User: What chemical problem does this site pose? The target is a hemerythrin-like domain-containing protein from Campylobacterota, possibly a single domain of it, and the starting design is a 72-residue minibinder.

Target: MFFDLFSSKNKKIVKRWMKEHEEIVTLAHKIIAAYSSNNHILAKKELISLNNTAVNHLMNEDIELYKLLKKRNDMHHKIESDIKKFKENFSETKINLMKFLTYYSKAETPLDESFFDQFNSLVGILGERIDFEENNLYQKLEAI

Starting binder: MTRKEIIAMLLKTIKFMKRRLAKAKGPKTKDDYRFLIGVAQTAYDTGKDLAFSLRVVLWTLPDVLERDDAEQ

The two are predicted to dock like this:
């Protein structure tokens, strides 16, 4: 137990990001459940929380990944290509996510039929990002 | 950054994005500039969510600029 307190910096960062992933997934499920129960007040409240949690997580993650790319040495070359491809593939989804969250998080914007379709699509794409990070990228980050 | 520095940066970024919008060619690129201008302008006008709104704009704008440059 004592040695678990001295995990490497990268292992601590990955552990934090995995907790943030759990929060994001939990909020997404809460939003779906609230909307499906016609509780739009609760769905909006949870959507505002998701906007803050997901956007901050993604921004902080991008900052830390950029820092790792700047520290070029032999240990980091193996993940550089994966990080670049991941960022390029997510770029269009990032903008669409920002537009969606900004529009529907406003108190006056009704959660209409288009909201639910778009939300399910974006949650699917976020889930793919989360799966890639946890099953590939994070494992490589912990090994550095 | 202080509150005043964030407000000044929002104003400068709005002016910059408006200049880019005026020259943008792609409809999606124009819409993306309008979105980012709207986020920054709302924060500037209301004084609410200043730091968060500036971070969102500055985090997102490079992607829009890259696509805009490729379309020129």
């Amino acid at each position: 137990m004592f040695f678990d307190l001295f995990s490497s910096k990268n292992k601590k960062i990955v552990k934090r990001w995995m907790k943030e992933h759990e929060e994001i997934v939990t909020l997404a499920h809460k939003i779906i459940a609230a909307y499906s129960s016609n509780n739009h007040i609760l769905a909006k409240k949870e959507l505002i929380s998701l906007n803050n949690t997901a956007v901050n997580h993604l921004m902080n993650e991008d900052i830390e990944l950029y820092k790792l790319l700047k520290k070029r040495n032999d240990m980091h070359h193996k993940i550089e290509s994966d990080i670049k491809k991941f960022k390029e593939n997510f770029s269009e989804t990032k903008i669409n996510l920002m537009k969606f969250l900004t529009y529907y998080s406003k108190a006056e914007t009704p959660l209409d039929e288009s909201f639910f379709d778009q939300f399910n699509s974006l949650v699917g794409i976020l889930g793919e990002r989360i799966d890639f990070e946890e099953n590939n990228l994070y494992q490589k980050l912990e090994a550095i | 950054m202080t509150r005043k520095e964030i407000i000044a940066m929002l104003l400068k970024t709005i002016k910059f994005m408006k200049r880019r919008l005026a020259k943008a060619k792609g409809p999606k690129t124009k819409d993306d500039y309008r979105f980012l201008i709207g986020v920054a302008q709302t924060a500037y006008d209301t004084g609410k969510d200043l730091a968060f709104s500036l971070r969102v704009v500055l985090w997102t704008l490079p992607d829009v600029l890259e696509r805009d440059d490729a379309e020129q």

Reply: The site is a helical surface where nonpolar side chains, including M59, I95 and M98, lie among charged ones such as D62, E92, K94 and K99. A binder has to cover the greasy parts while leaving the charges access to water or a polar partner. This one approaches with its second and third helices. All structures and outcomes here are computed, and none is measured.

User: What happens with D to M at position 32 and F to W at position 35?

Reply: Predicted affinity is lower. In the starting binder's second helix, D32 forms a salt bridge with the target's K99, and F35 packs against its M98, K99 and T102. The mutant has no reliable pose, and either substitution could be responsible.

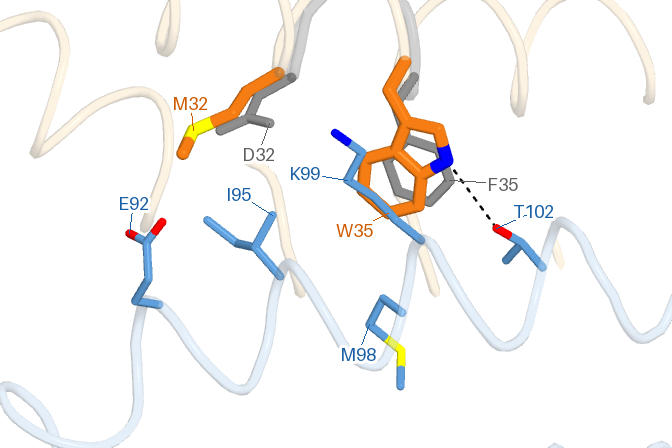
Binder substitutions D32M and F35W near target E92, I95, M98, K99 and T102, with old side chains gray, new ones orange and target residues blue. These views use one predicted model apiece and draw its polar contacts as dashes; some don't hold up in repeat predictions, and the text doesn't count them.

User: And F to R at position 52, in the third helix?

Reply: Predicted affinity is about the same. Packing against target V55 and N56 gives way to a hydrogen bond with N56, while binder V56 gains contact with target M59 and M98. These changes may offset each other. The starting design remains the current lead.

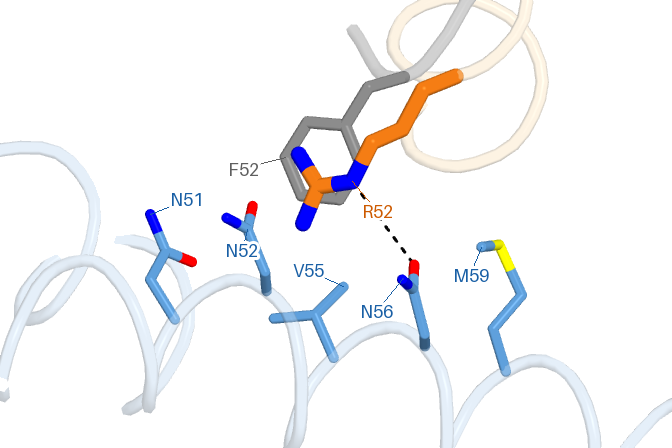
F52R beside target N51, N52, V55, N56 and M59.

User: What about D to F at position 63?

Reply: The mutant has lower predicted affinity. This third-helix aspartate pairs with target K94, whereas phenylalanine lies against S91, E92 and I95. Binder W59 also loses a backbone hydrogen bond to K94. A large nonpolar ring may be a poor match for this largely polar spot.

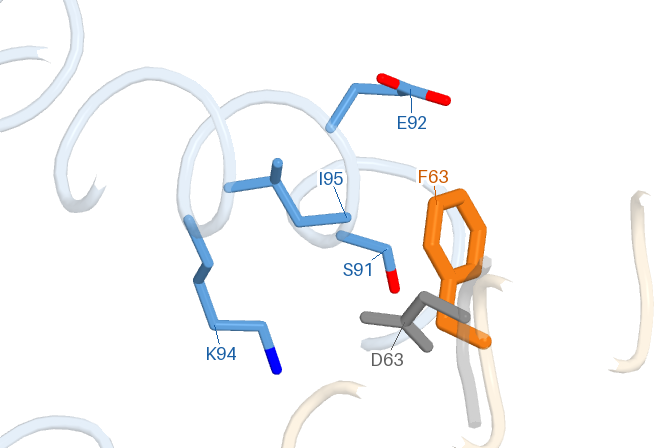
D63F with target S91, E92, K94 and I95.

User: How does T to L at position 60 fare?

Reply: Predicted affinity is higher, and this mutant becomes the current lead. From the third helix, threonine only grazes target I95 and M98; leucine packs against both and against K94. Burying more nonpolar surface probably outweighs the loss, here too, of the backbone hydrogen bond from binder W59 to K94.

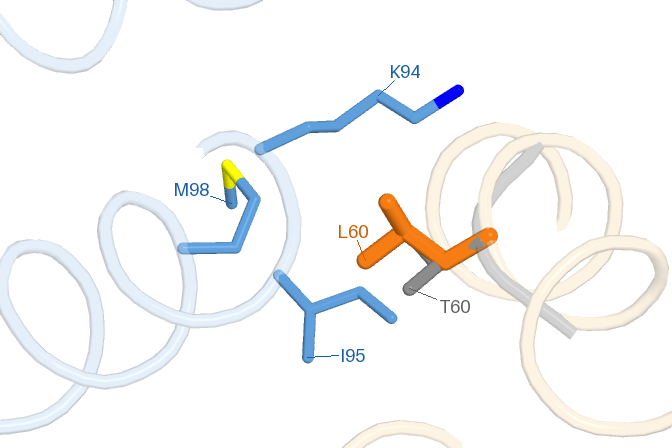
T60L facing target K94, I95 and M98.

User: What does F to V at position 35 do?

Reply: It gives a much lower predicted affinity. Valine still touches target M98 and K99 but no longer reaches T102, and binder W59 loses contact with M98. Being nonpolar is apparently not enough: the ring's reach seems to matter, perhaps to neighboring contacts as well.

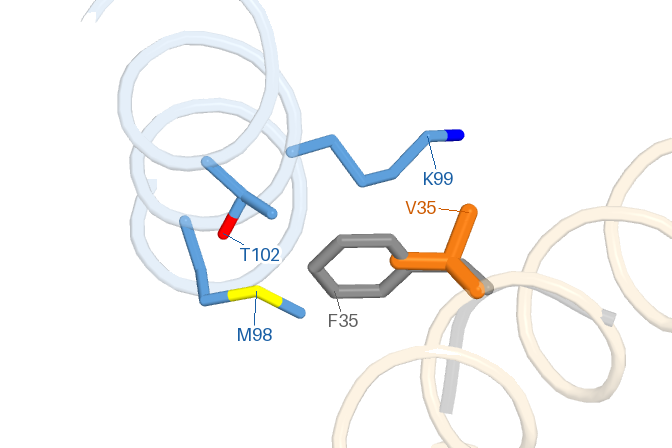
F35V against target M98, K99 and T102.

User: Suppose we pair L to E at position 60 with D to S at position 63?

Reply: Predicted affinity is far lower. In the current lead, L60 covers target K94, I95 and M98, while D63 hydrogen-bonds to S91 and forms a salt bridge with K94. The mutant cannot be placed with confidence. A carboxylate on a greasy patch is plausibly costly, though its effect is inseparable from the serine's.

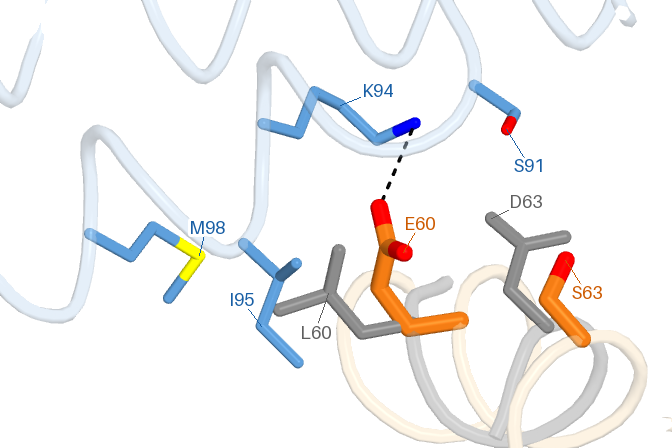
L60E and D63S near target S91, K94, I95 and M98.

User: And W to R at position 59?

Reply: Here predicted affinity is much lower. The third-helix tryptophan packs against target L58, M59, D62, K94 and M98 and hydrogen-bonds to D62. Arginine could in principle pair with D62, but no dependable pose emerges. It probably cannot replace the broad, rigid indole ring.

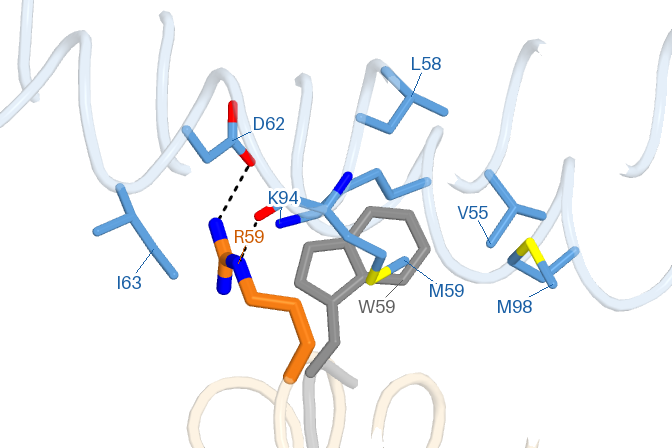
W59R amid target V55, L58, M59, D62, I63, K94 and M98.

User: What about R to Q at position 55?

Reply: Predicted affinity is essentially unchanged, so the current lead stays. Both side chains rest on target M59 from the third helix, suggesting that this contact does not need a positive charge.

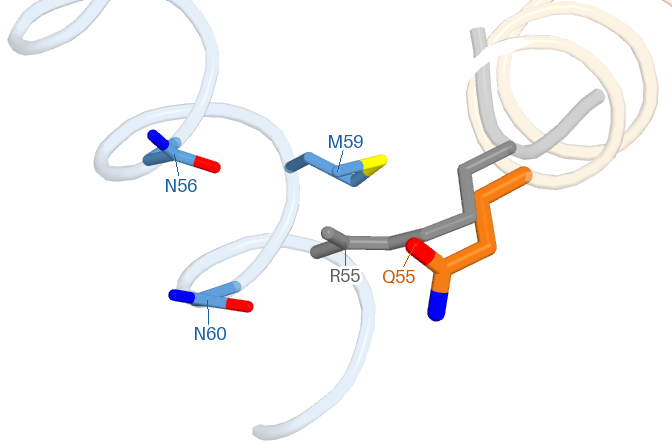
R55Q alongside target N56, M59 and N60.

User: How does D to Y at position 31 turn out?

Reply: Its predicted affinity is lower. The second-helix aspartate hardly reaches target K99. Tyrosine packs against it, but binder K28 loses a hydrogen bond to target N96. The added contact may come at the cost of disturbing a neighbor.

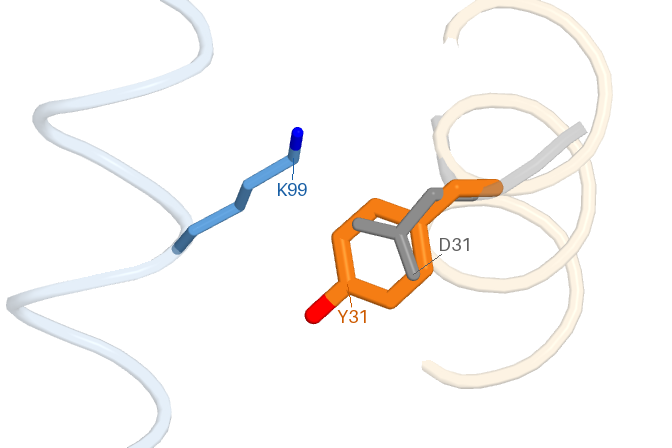
D31Y next to target K99.

User: What if L to M at position 36 accompanies F to R at position 52?

Reply: Predicted affinity is higher, and both substitutions enter the current lead. Position 52 trades packing on target V55 for a hydrogen bond to the backbone of N51, and binder V56 gains contact with target M59. Position 36, in the second helix, makes no consistent target contact before or after. Arginine alone was neutral in the starting design, but the background now includes L60, so neither substitution can take sole credit.

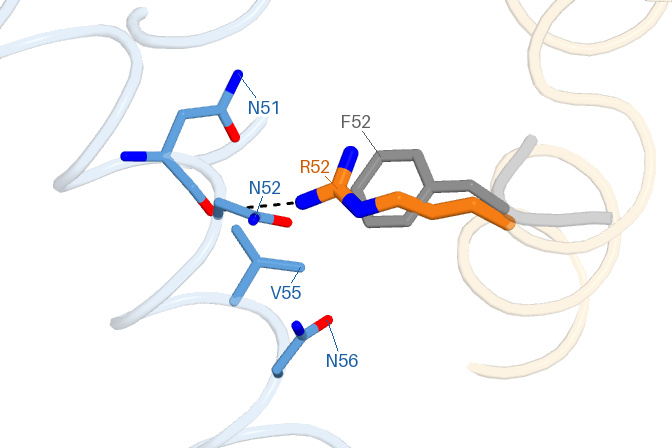
F52R with target N51, N52, V55 and N56.

User: And F to Q at position 35?

Reply: That leaves predicted affinity far lower. Phenylalanine spans target M98, K99 and T102, while the glutamine mutant has no trustworthy pose. A flexible polar amide is probably a poor replacement for a flat nonpolar face.

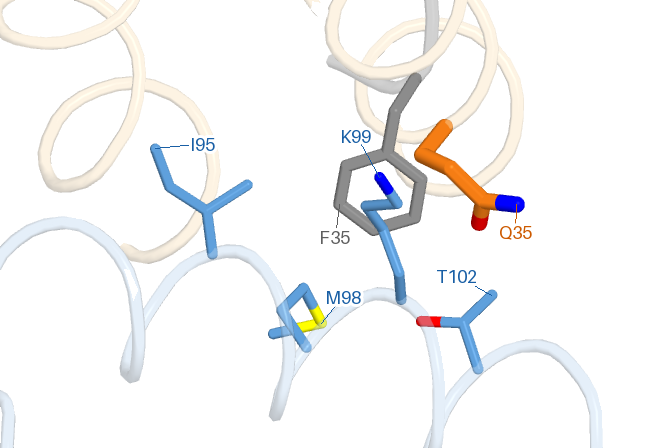
F35Q near target I95, M98, K99 and T102.

User: What about D to T at position 32 with F to Y at position 35?

Reply: The pair has much lower predicted affinity. Threonine keeps aspartate's packing on target I95 but lacks its salt bridge to K99. Tyrosine retains the ring's contacts and adds hydrogen bonds to T102 and the backbone of M98. Elsewhere, binder L60 loses contact with target I95, and binder K28 moves away from the like-charged K99. These mixed changes do not explain so large a drop, but they show that extra hydrogen bonds guarantee nothing.

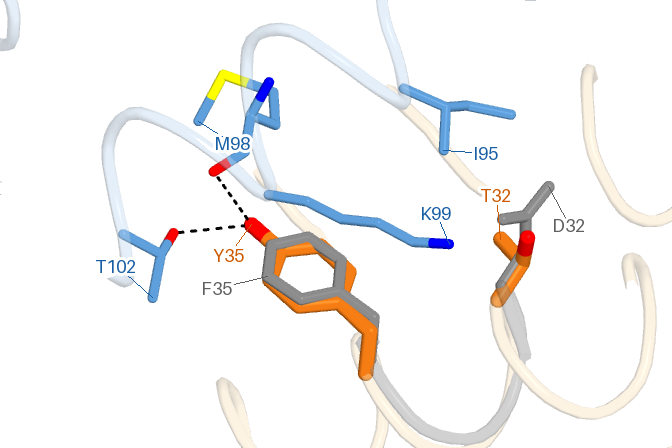
D32T and F35Y opposite target I95, M98, K99 and T102.

User: And D to F at position 32 with L to P at position 60?

Reply: Predicted affinity is far lower. D32 normally meets target I95 and K99, and L60 meets K94, I95 and M98; the mutant's placement is uncertain. Proline may distort the third helix, and phenylalanine cannot hydrogen-bond to K99 as aspartate can, but the effects are not separated.

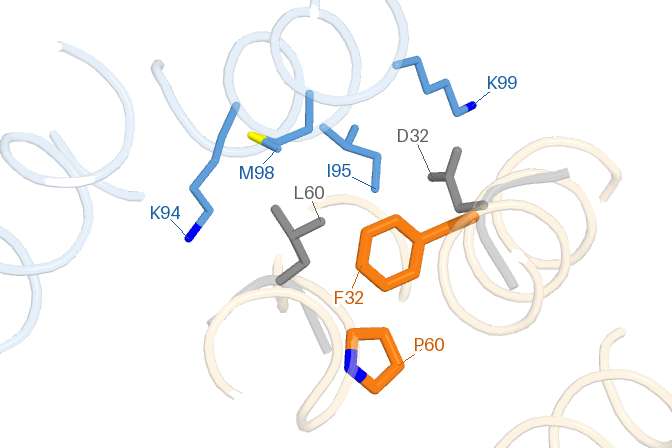
D32F and L60P, with the mutant laid onto the earlier design's pose, near target K94, I95, M98 and K99.

User: What does W to M at position 59 give?

Reply: A much lower predicted affinity. Methionine still packs on target L58, M59, K94 and M98, but loses tryptophan's contact with D62 and the hydrogen bonds to D62 and K94. Neighbors rearrange: binder R55 switches its hydrogen bond from target N60 to N56, and binder V56 moves from target M59 to V55. Together with the arginine mutant, this suggests a need for indole's combination of breadth and a hydrogen-bond donor.

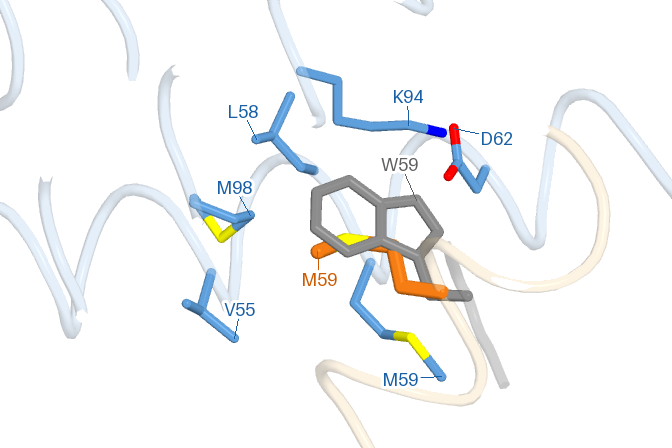
W59M among target V55, L58, M59, D62, K94 and M98.

User: How about R to D at position 55 with D to E at position 63?

Reply: Predicted affinity hardly changes, and neither is carried forward. Aspartate 55 only brushes target M59 and lacks arginine's hydrogen bond to N60. Glutamate 63 gives up the K94 salt bridge, packs on target S91 and hydrogen-bonds to the backbone of E92, close to that residue's negative charge. Binder R52 gains a hydrogen bond to target N56. Compensation is possible, but the K94 salt bridge does not look indispensable.

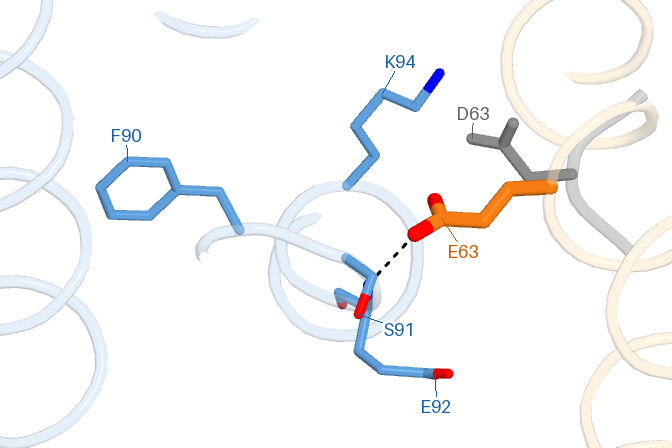
D63E beside target F90, S91, E92 and K94.

User: And D to N at position 32?

Reply: Predicted affinity is higher, making this the current lead. Asparagine keeps the packing on target I95 and replaces the K99 salt bridge with a hydrogen bond. A neutral amide may be cheaper to bury beside isoleucine while still satisfying the lysine.

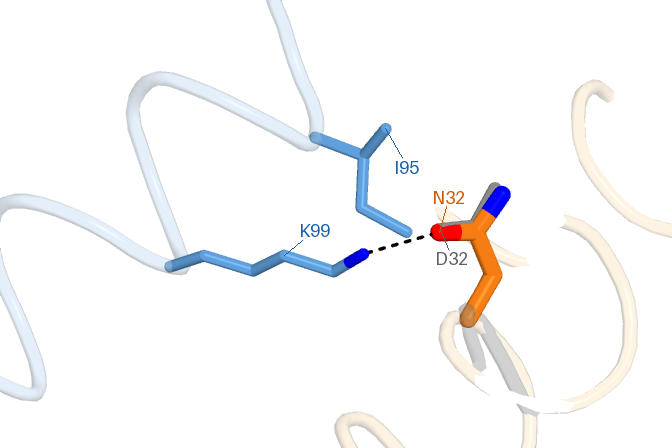
D32N with target I95 and K99.

User: Which design is best overall, and what does this target want?

Reply: The best carries D to N at position 32, L to M at position 36, F to R at position 52 and T to L at position 60. Its predicted affinity is far higher than the starting design's, and its interface is modelled with confidence.

Final binder: MTRKEIIAMLLKTIKFMKRRLAKAKGPKTKDNYRFMIGVAQTAYDTGKDLARSLRVVLWLLPDVLERDDAEQ

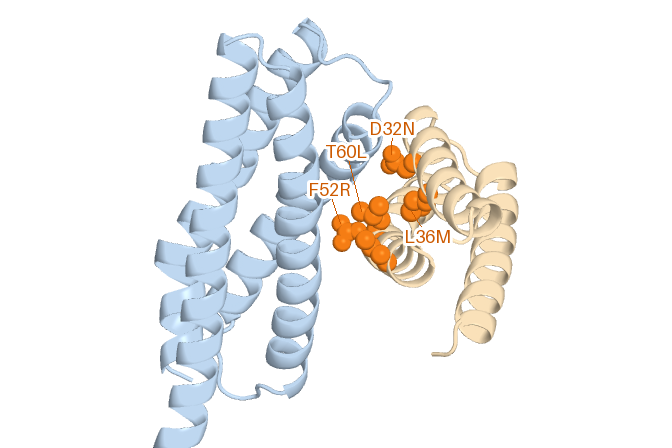
The final complex, with the target pale blue, the binder pale orange and side chains that differ from the start shown as orange spheres.

The predictions favor a nonpolar core around target M98, built from binder F35, W59 and L60. Phenylalanine suits position 35, spanning target I95, M98, K99 and T102. Tryptophan suits position 59, covering target L58, M59, K94 and M98 while hydrogen-bonding to D62. Leucine suits position 60, against K94, I95 and M98.

Around that core, they favor neutral, polar asparagine at position 32, facing target I95 and K99, and an acidic side chain over phenylalanine at 63. Binder M36 and R52 are supported only as a pair, while position 55 appears tolerant. Binder K28 and R67 form salt bridges with target E92, though neither was varied.

The predictions weigh against smaller or more polar replacements for F35 and W59, and against the aromatic rings tried at 31 and 63. Glutamate and proline at 60 also look risky, although each appeared only alongside another substitution.